# Designing a minibinder for a Pseudomonas DUF6566 protein

The target is a DUF6566 domain-containing protein from Pseudomonas.

Target sequence: MRSRSEQHTVMDDYKGYDIAVRITGPTDKDAGKGFTATISISKNGEEVFPTFKESDTSHRTDDEAVQAGITIARQEIDKLD

Starting binder: SRFYEPEGGAYYLKNLTKKENIEMLRIIIKNVPKYAAKVRAALEEVESLDEDDEEAQNSVLSDVAFGIPYSLLKPAFKEFFKWLKAQ

Modelled complex:
Amino acid sequence: MRSRSEQHTVMDDYKGYDIAVRITGPTDKDAGKGFTATISISKNGEEVFPTFKESDTSHRTDDEAVQAGITIARQEIDKLD
Amino acid sequence: SRFYEPEGGAYYLKNLTKKENIEMLRIIIKNVPKYAAKVRAALEEVESLDEDDEEAQNSVLSDVAFGIPYSLLKPAFKEFFKWLKAQ
Repeated sequence: MRSRSEQHTVMDDYKGYDIAVRITGPTDKDAGKGFTATISISKNGEEVFPTFKESDTSHRTDDEAVQAGITIARQEIDKLD
Repeated sequence: SRFYEPEGGAYYLKNLTKKENIEMLRIIIKNVPKYAAKVRAALEEVESLDEDDEEAQNSVLSDVAFGIPYSLLKPAFKEFFKWLKAQ
């Protein structure tokens, strides 16, 4: 029986920006680390800044990582306006 | 809109079969010509994976979708979910 790394992308739109959050789940190596989020924000088909990873944070569940990633993305968008 | 609900897109695409991953990638190619070459490369990769290696297949889809703006993917997601319901 082997632990699988889960990876999927969740998408959102906010104030005309496109948000993508890639969720990466734990592996055998990282079994105690939980889920992490990588965030991409673009507008009109172009990145507004480099894709970044949620630093030094992991979440117990997939859903928590999704919520955190979307929240961070929306906060960054609010700074641009 | 909720970003991980069935109507919300990529999160719903988790745990797809090989057939479903292939169909989604084909629909993206049709709907998003700007990214067709990148997505076609992902399609070829999924086609080469064993049918039961769904984790790898879903990861390929996730990676390529992550690199495409959601506004461009929305029509493809809508078409895919319509196809999926018809199965």

Nothing here comes from measurement; all structures and effects are predicted.

## The binder's third and fourth helices

Trial 1 puts lysine in place of the binder's Phe66 and isoleucine in place of its Tyr70. According to the prediction, the pair weakens its hold on the target. Phe66, in helix 3, lies across the target's strands at Thr9, Ala20, Val21, Arg22, Thr38 and Ser40. Tyr70, in helix 4, covers target Met11, Asp12, Asp13 and Asp18. With both rings gone, no reliable complex emerges, and the starting design remains the baseline.

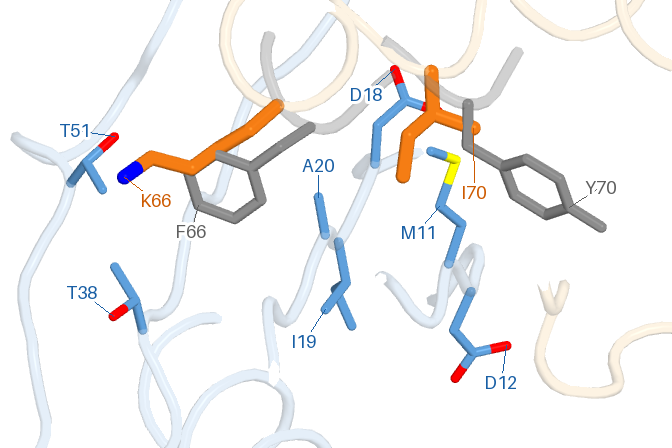
Lys66 and Ile70 near target Met11, Asp18, Ala20 and Thr38, with old side chains gray, new ones orange and target residues blue. The close-ups each come from a single predicted structure, whose polar contacts are dashed; some don't hold up in repeat predictions, and the text doesn't count them.

Trial 2 puts asparagine in place of Tyr70. Due to this edit, the predicted interaction is undermined. Again the binder has no dependable placement. Asparagine is polar enough for the target's aspartates but probably too small to replace the ring against target Met11.

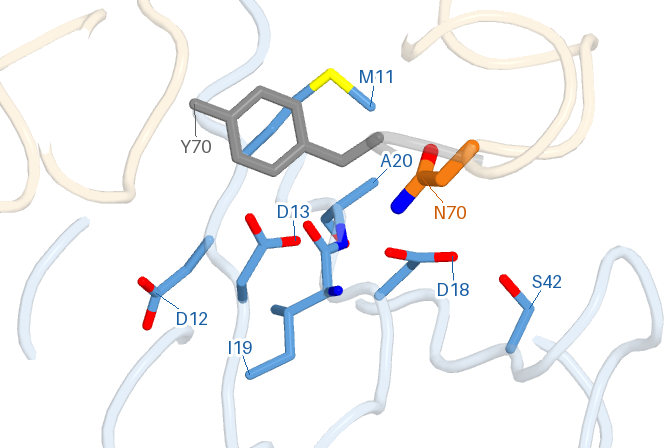
Asn70 with target Met11, Asp12, Asp13 and Asp18.

## The binder's N-terminal loop and third helix

Trial 3 puts proline in place of Glu7. Predicted outcome: a gain of affinity. Neither loop residue touches the target consistently, so contacts do not explain the gain, though proline may stiffen the loop. Pro7 joins the baseline.

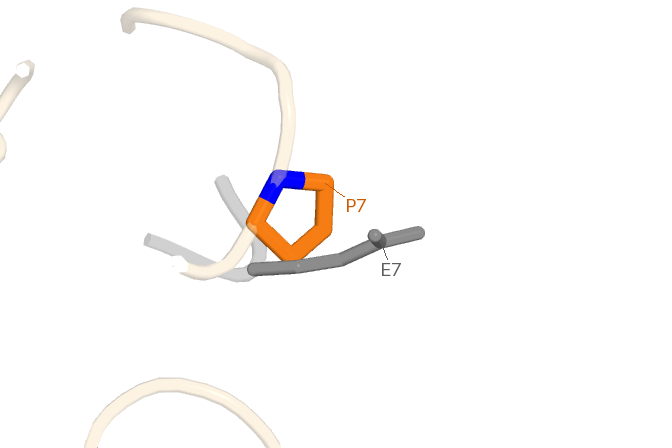
Pro7, with no target residue close enough to draw.

Trial 4 puts leucine in place of Tyr11 and arginine in place of Lys14. The prediction leaves the binder about as good at holding the target. Tyr11 only grazes target Val10, whereas Leu11 forms a backbone hydrogen bond with target Met11. Arg14 reproduces lysine's packing on target His8 and salt bridge to target Asp62, as suits another long, positive side chain. Neither edit is kept.

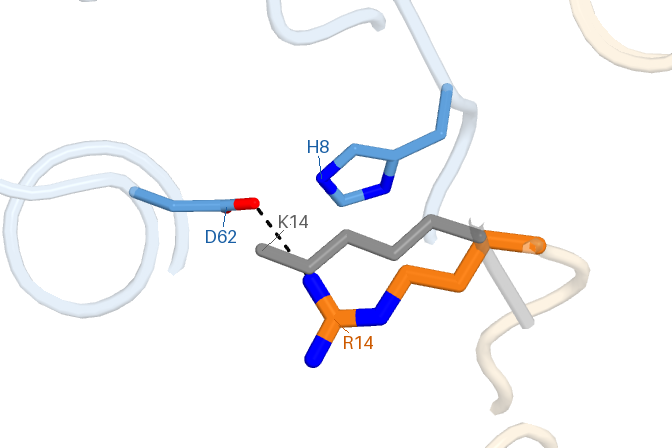
Arg14 with target His8 and Asp62.

Trial 5 puts glutamine in place of Ala56 and aspartate in place of Phe66. With these edits, the modelled interaction is severely undermined. Ala56 touches only target Arg4, while Phe66 covers a broad surface, and the variant yields no credible complex. Replacing that ring with a short, charged group is the likelier cause, although the edits are not separated.

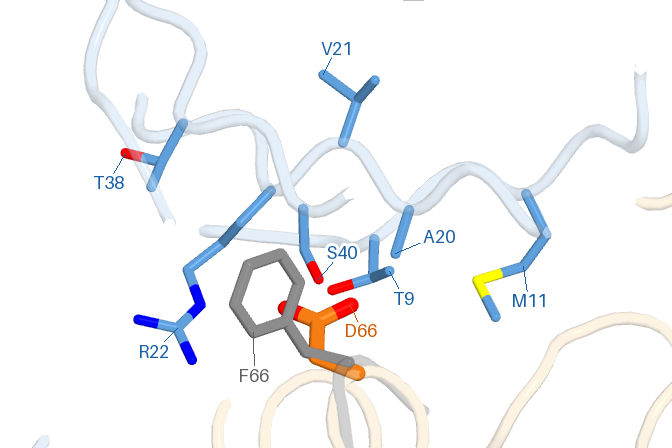
Asp66, laid onto the earlier design's pose, with target Thr9, Ala20, Arg22 and Thr38.

Trial 6 puts proline in place of Tyr11 and isoleucine in place of Val60. Predicted outcome: a large gain of affinity. Contacts reveal little: position 11 trades a faint touch on target Val10 for one on target Met11, and position 60 has no persistent partner before or after. A more rigid loop or better packing around helix 3 might contribute. Both edits enter the baseline.

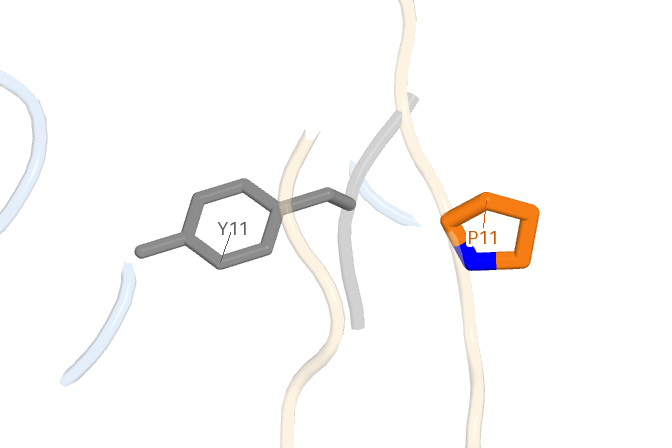
Pro11, with the old binder laid onto the new pose and no target residue near enough to draw.

Trial 7 puts tyrosine in place of Lys14. According to the prediction, this makes the binder worse at holding the target. The ring still rests on target His8 but cannot form the salt bridge to target Asp62, which suggests that the positive charge matters. Lys14 stays.

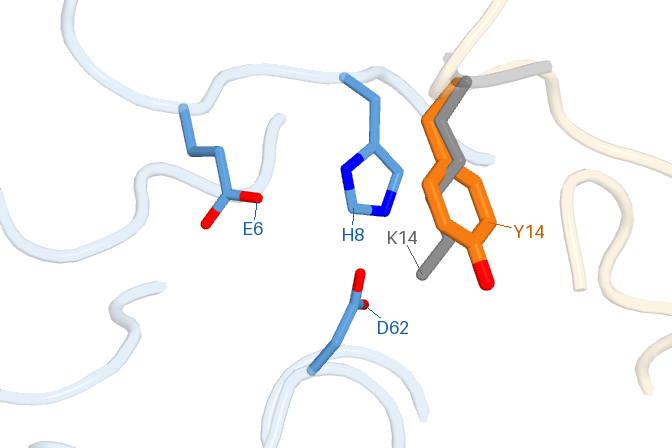
Tyr14 with target Glu6, His8 and Asp62.

## Along the target's N-terminal segment

Trial 8 puts glutamate in place of Ala56 and aspartate in place of Ser62, both in helix 3. Due to the pair, the predicted interaction is greatly weakened. The new acids form salt bridges, Glu56 with target Arg4 and Asp62 with target Arg22. However, serine's hydrogen bond to the backbone of target His8 disappears, as do the bonds from binder Ser59 and Asp63 to target Gln7 and the packing of binder Ala65 on target Thr9. The new charge pairs apparently cannot repay a disturbed fit along this strand.

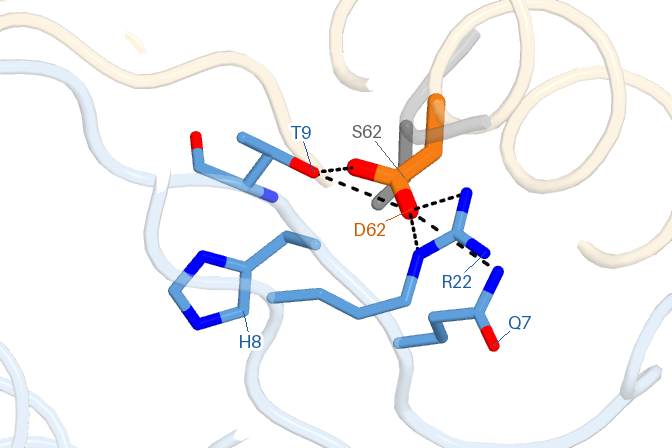
Binder Asp62 with target Gln7, His8, Thr9 and Arg22.

Trial 9 puts glycine in place of Ala10 and isoleucine in place of Glu55. The predicted outcome is higher affinity. Ala10 rests against target Met11 and Asp12; after the edits, both Gly10 and Pro11 form backbone hydrogen bonds with target Met11, perhaps because glycine lets the loop bend more freely. Ile55 retains the contact with target Arg4 and adds target Glu6, a neighbor that may suit it better than it suits another glutamate. Either edit could be responsible, and both join the baseline.

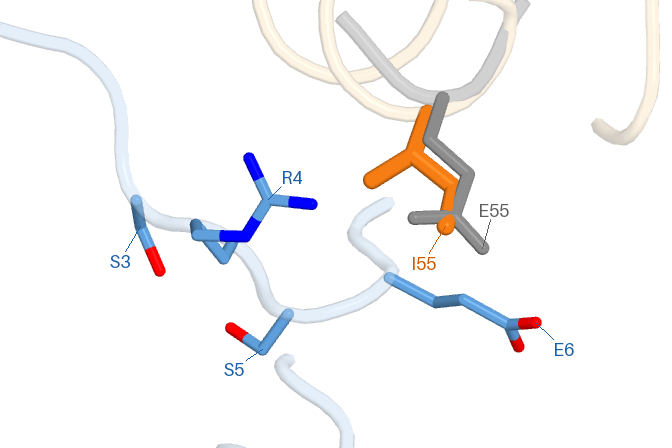
Ile55 with target Ser3, Arg4, Ser5 and Glu6.

Trial 10 again puts glutamate in place of Ala56 and aspartate in place of Ser62, now on the updated baseline. The prediction shows a poorer hold on the target. Glu56 pairs with target Arg2 this time, and Asp62 with target Arg22. Yet binder Ser59 loses its backbone bond to target Gln7, Ala65 leaves target Thr9, and Phe66 leaves target Val21. The pair is set aside.

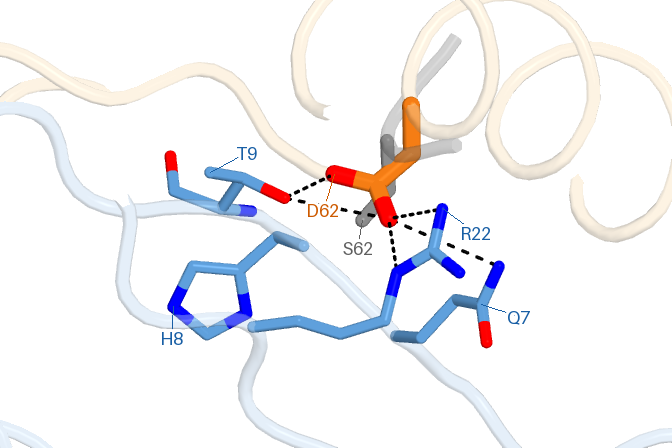
Binder Asp62 beside target Gln7, His8, Thr9 and Arg22.

Trial 11 puts aspartate in place of Ser62 alone. Through this single edit, the computed interaction is undermined. Aspartate still hydrogen-bonds with target Thr9 and adds target Gln7, but the same three neighboring contacts vanish as in trial 10. Serine's small hydroxyl, able both to donate and to accept hydrogen bonds, seems to seat the helix better against the strand.

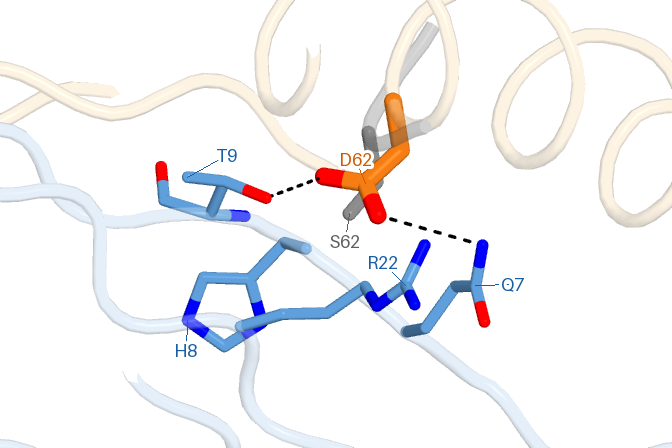
Binder Asp62 near target Gln7, His8, Thr9 and Arg22.

Trial 12 puts alanine in place of Lys14 and aspartate in place of Ser59. Predicted outcome: a large loss of affinity. Alanine gives up lysine's contacts with target His8 and Asp62. Asp59 still bonds to the backbone of target Gln7, but serine's two-way bonding with that residue is lost. Two polar anchors are altered at once, so their shares are unknown.

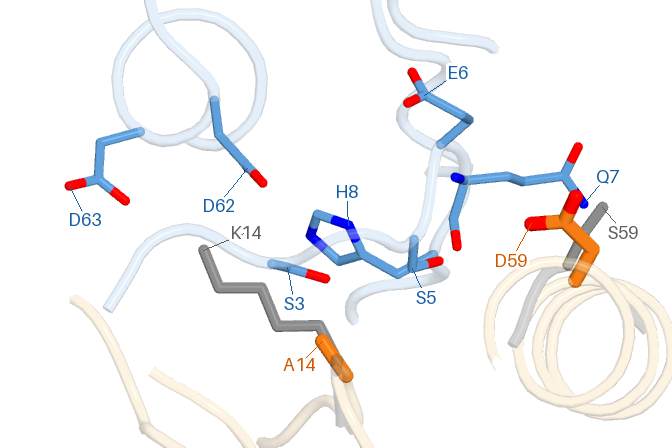
Asp59 and Ala14 with target Glu6, Gln7, His8 and Asp62.

Trial 13 puts aspartate in place of Ser62 and leucine in place of Ala65. According to the prediction, the binder is no better or worse at holding the target. Asp62 forms a salt bridge with target Arg22, Leu65 exchanges packing on target Thr9 for a slight touch on target Met11, and Phe66 loses target Val21 and Ile39. Comparison with trial 11 suggests that leucine offsets the cost of aspartate, though these contacts do not show how. The baseline stands.

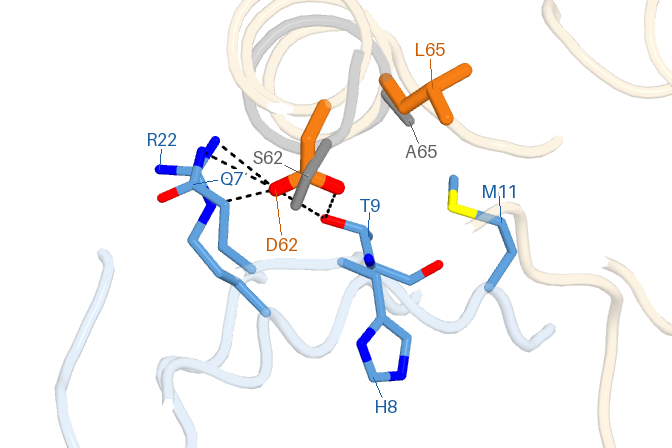
Binder Asp62 and Leu65 with target Gln7, Thr9, Met11 and Arg22.

Trial 14 puts asparagine in place of Tyr12 and valine in place of Ala65. Under these edits, the modelled interaction is essentially undisturbed. Position 12 loses its packing on target His8 and Val10, and Pro11 loses its backbone bond. Meanwhile the larger Val65 reaches target Met11 as well as Thr9, and binder Tyr4 settles against target Val10 and Val66. Gains and losses may cancel, and neither edit is kept.

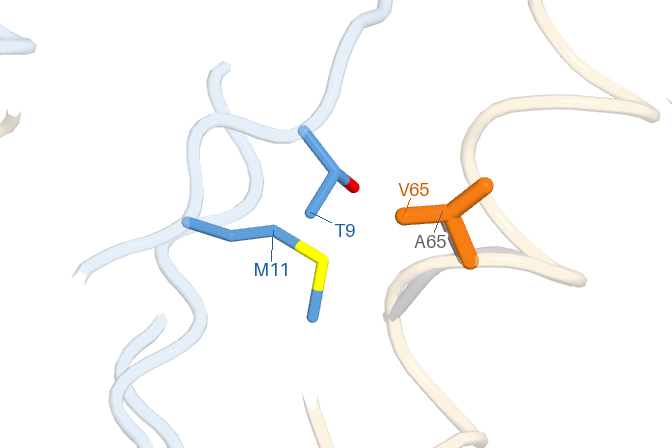
Val65 with target Thr9 and Met11.

## The target-facing side of the third helix

Trial 15 puts tyrosine in place of both Ser62 and Phe66. Predicted outcome: a steep drop in affinity. No trustworthy arrangement of the two proteins remains. A large ring probably cannot fit where serine lies against target Gln7, His8 and Thr9, and the added hydroxyl at position 66 may also be hard to bury.

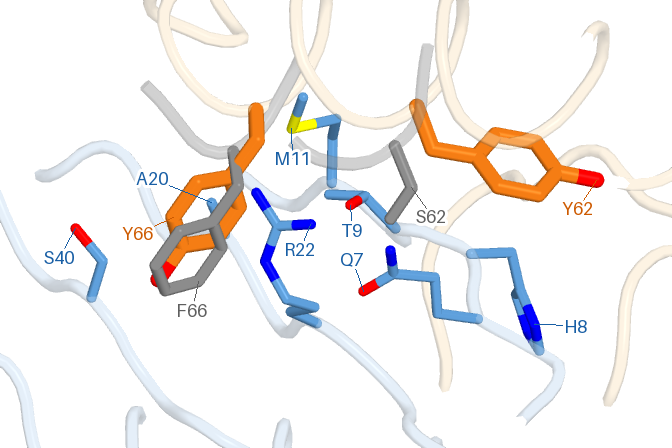
Tyr62 and Tyr66 with target Gln7, Thr9, Ala20 and Arg22.

Trial 16 puts glutamate in place of Ala56 alone. The prediction leaves the hold on the target about the same. Alanine has no lasting contact here, and glutamate merely leans on target Arg4. This supports the view that aspartate at position 62 drives the loss in trial 10. Ala56 stays.

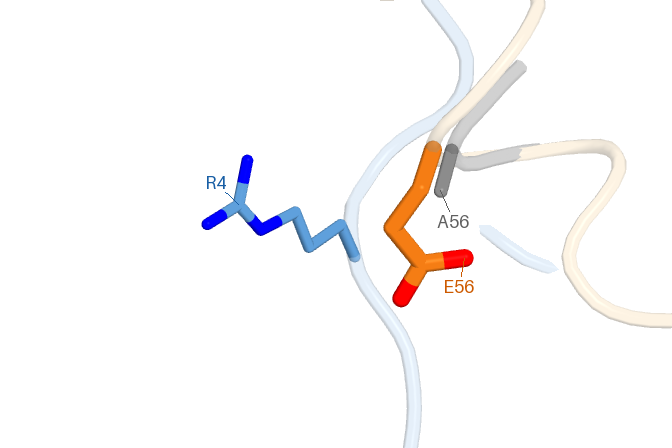
Glu56 with target Arg4.

Trial 17 puts threonine in place of Ser59 and aspartate in place of Phe66. Due to these edits, the predicted interaction is badly undermined. The binder cannot be placed reliably. Threonine keeps a hydroxyl, though its methyl might crowd target Gln7. As in trial 5, losing the phenyl ring is the more plausible cause.

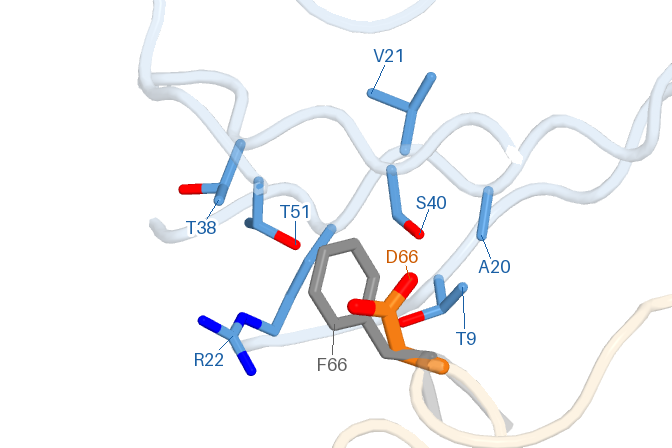
Asp66, laid onto the earlier design's pose, with target Thr9, Val21, Arg22 and Ser40.

## The whole interface

The best design is the baseline from trial 9, carrying Pro7, Gly10, Pro11, Ile55 and Ile60. Its complex is confidently modelled, and it is predicted to bind far better than the start.

Final binder: SRFYEPPGGGPYLKNLTKKENIEMLRIIIKNVPKYAAKVRAALEEVESLDEDDEIAQNSILSDVAFGIPYSLLKPAFKEFFKWLKAQ

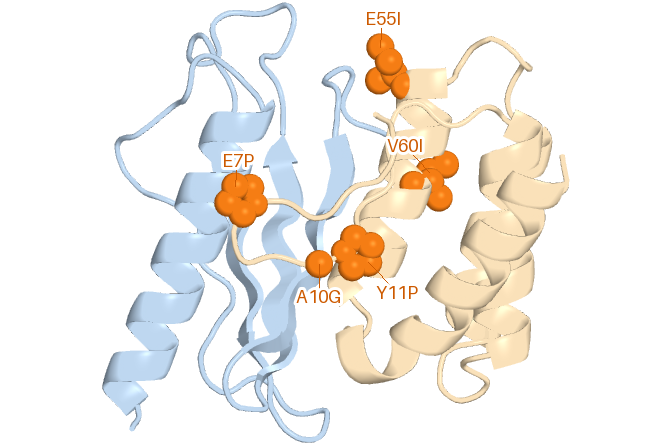
The final complex, with the target pale blue, the binder pale orange and side chains that differ from the start as orange spheres.

The predictions favor two aromatic anchors on the binder: Phe66 across the target's strands around Ala20, and Tyr70 over target Met11 and its neighboring aspartates. They favor small hydroxyl side chains at binder positions 59 and 62, bonding to target Gln7 and Thr9, and lysine or arginine at 14 for target Asp62. In the final model, binder Asp63 also pairs with target Arg2 and Arg22, while Ser71 and Lys74 engage target Asp18 and Asp13.

Around this core, the predictions prefer proline at binder position 7, a Gly10–Pro11 loop whose backbone meets target Met11, and isoleucines at 55 and 60, though the last four arrive in pairs and cannot be credited singly. Positions 56 and 65 appear tolerant. The changes to avoid are removing either aromatic anchor, dropping the positive charge at 14, and putting a bulky or acidic side chain at 62, where even a new salt bridge brings no predicted gain.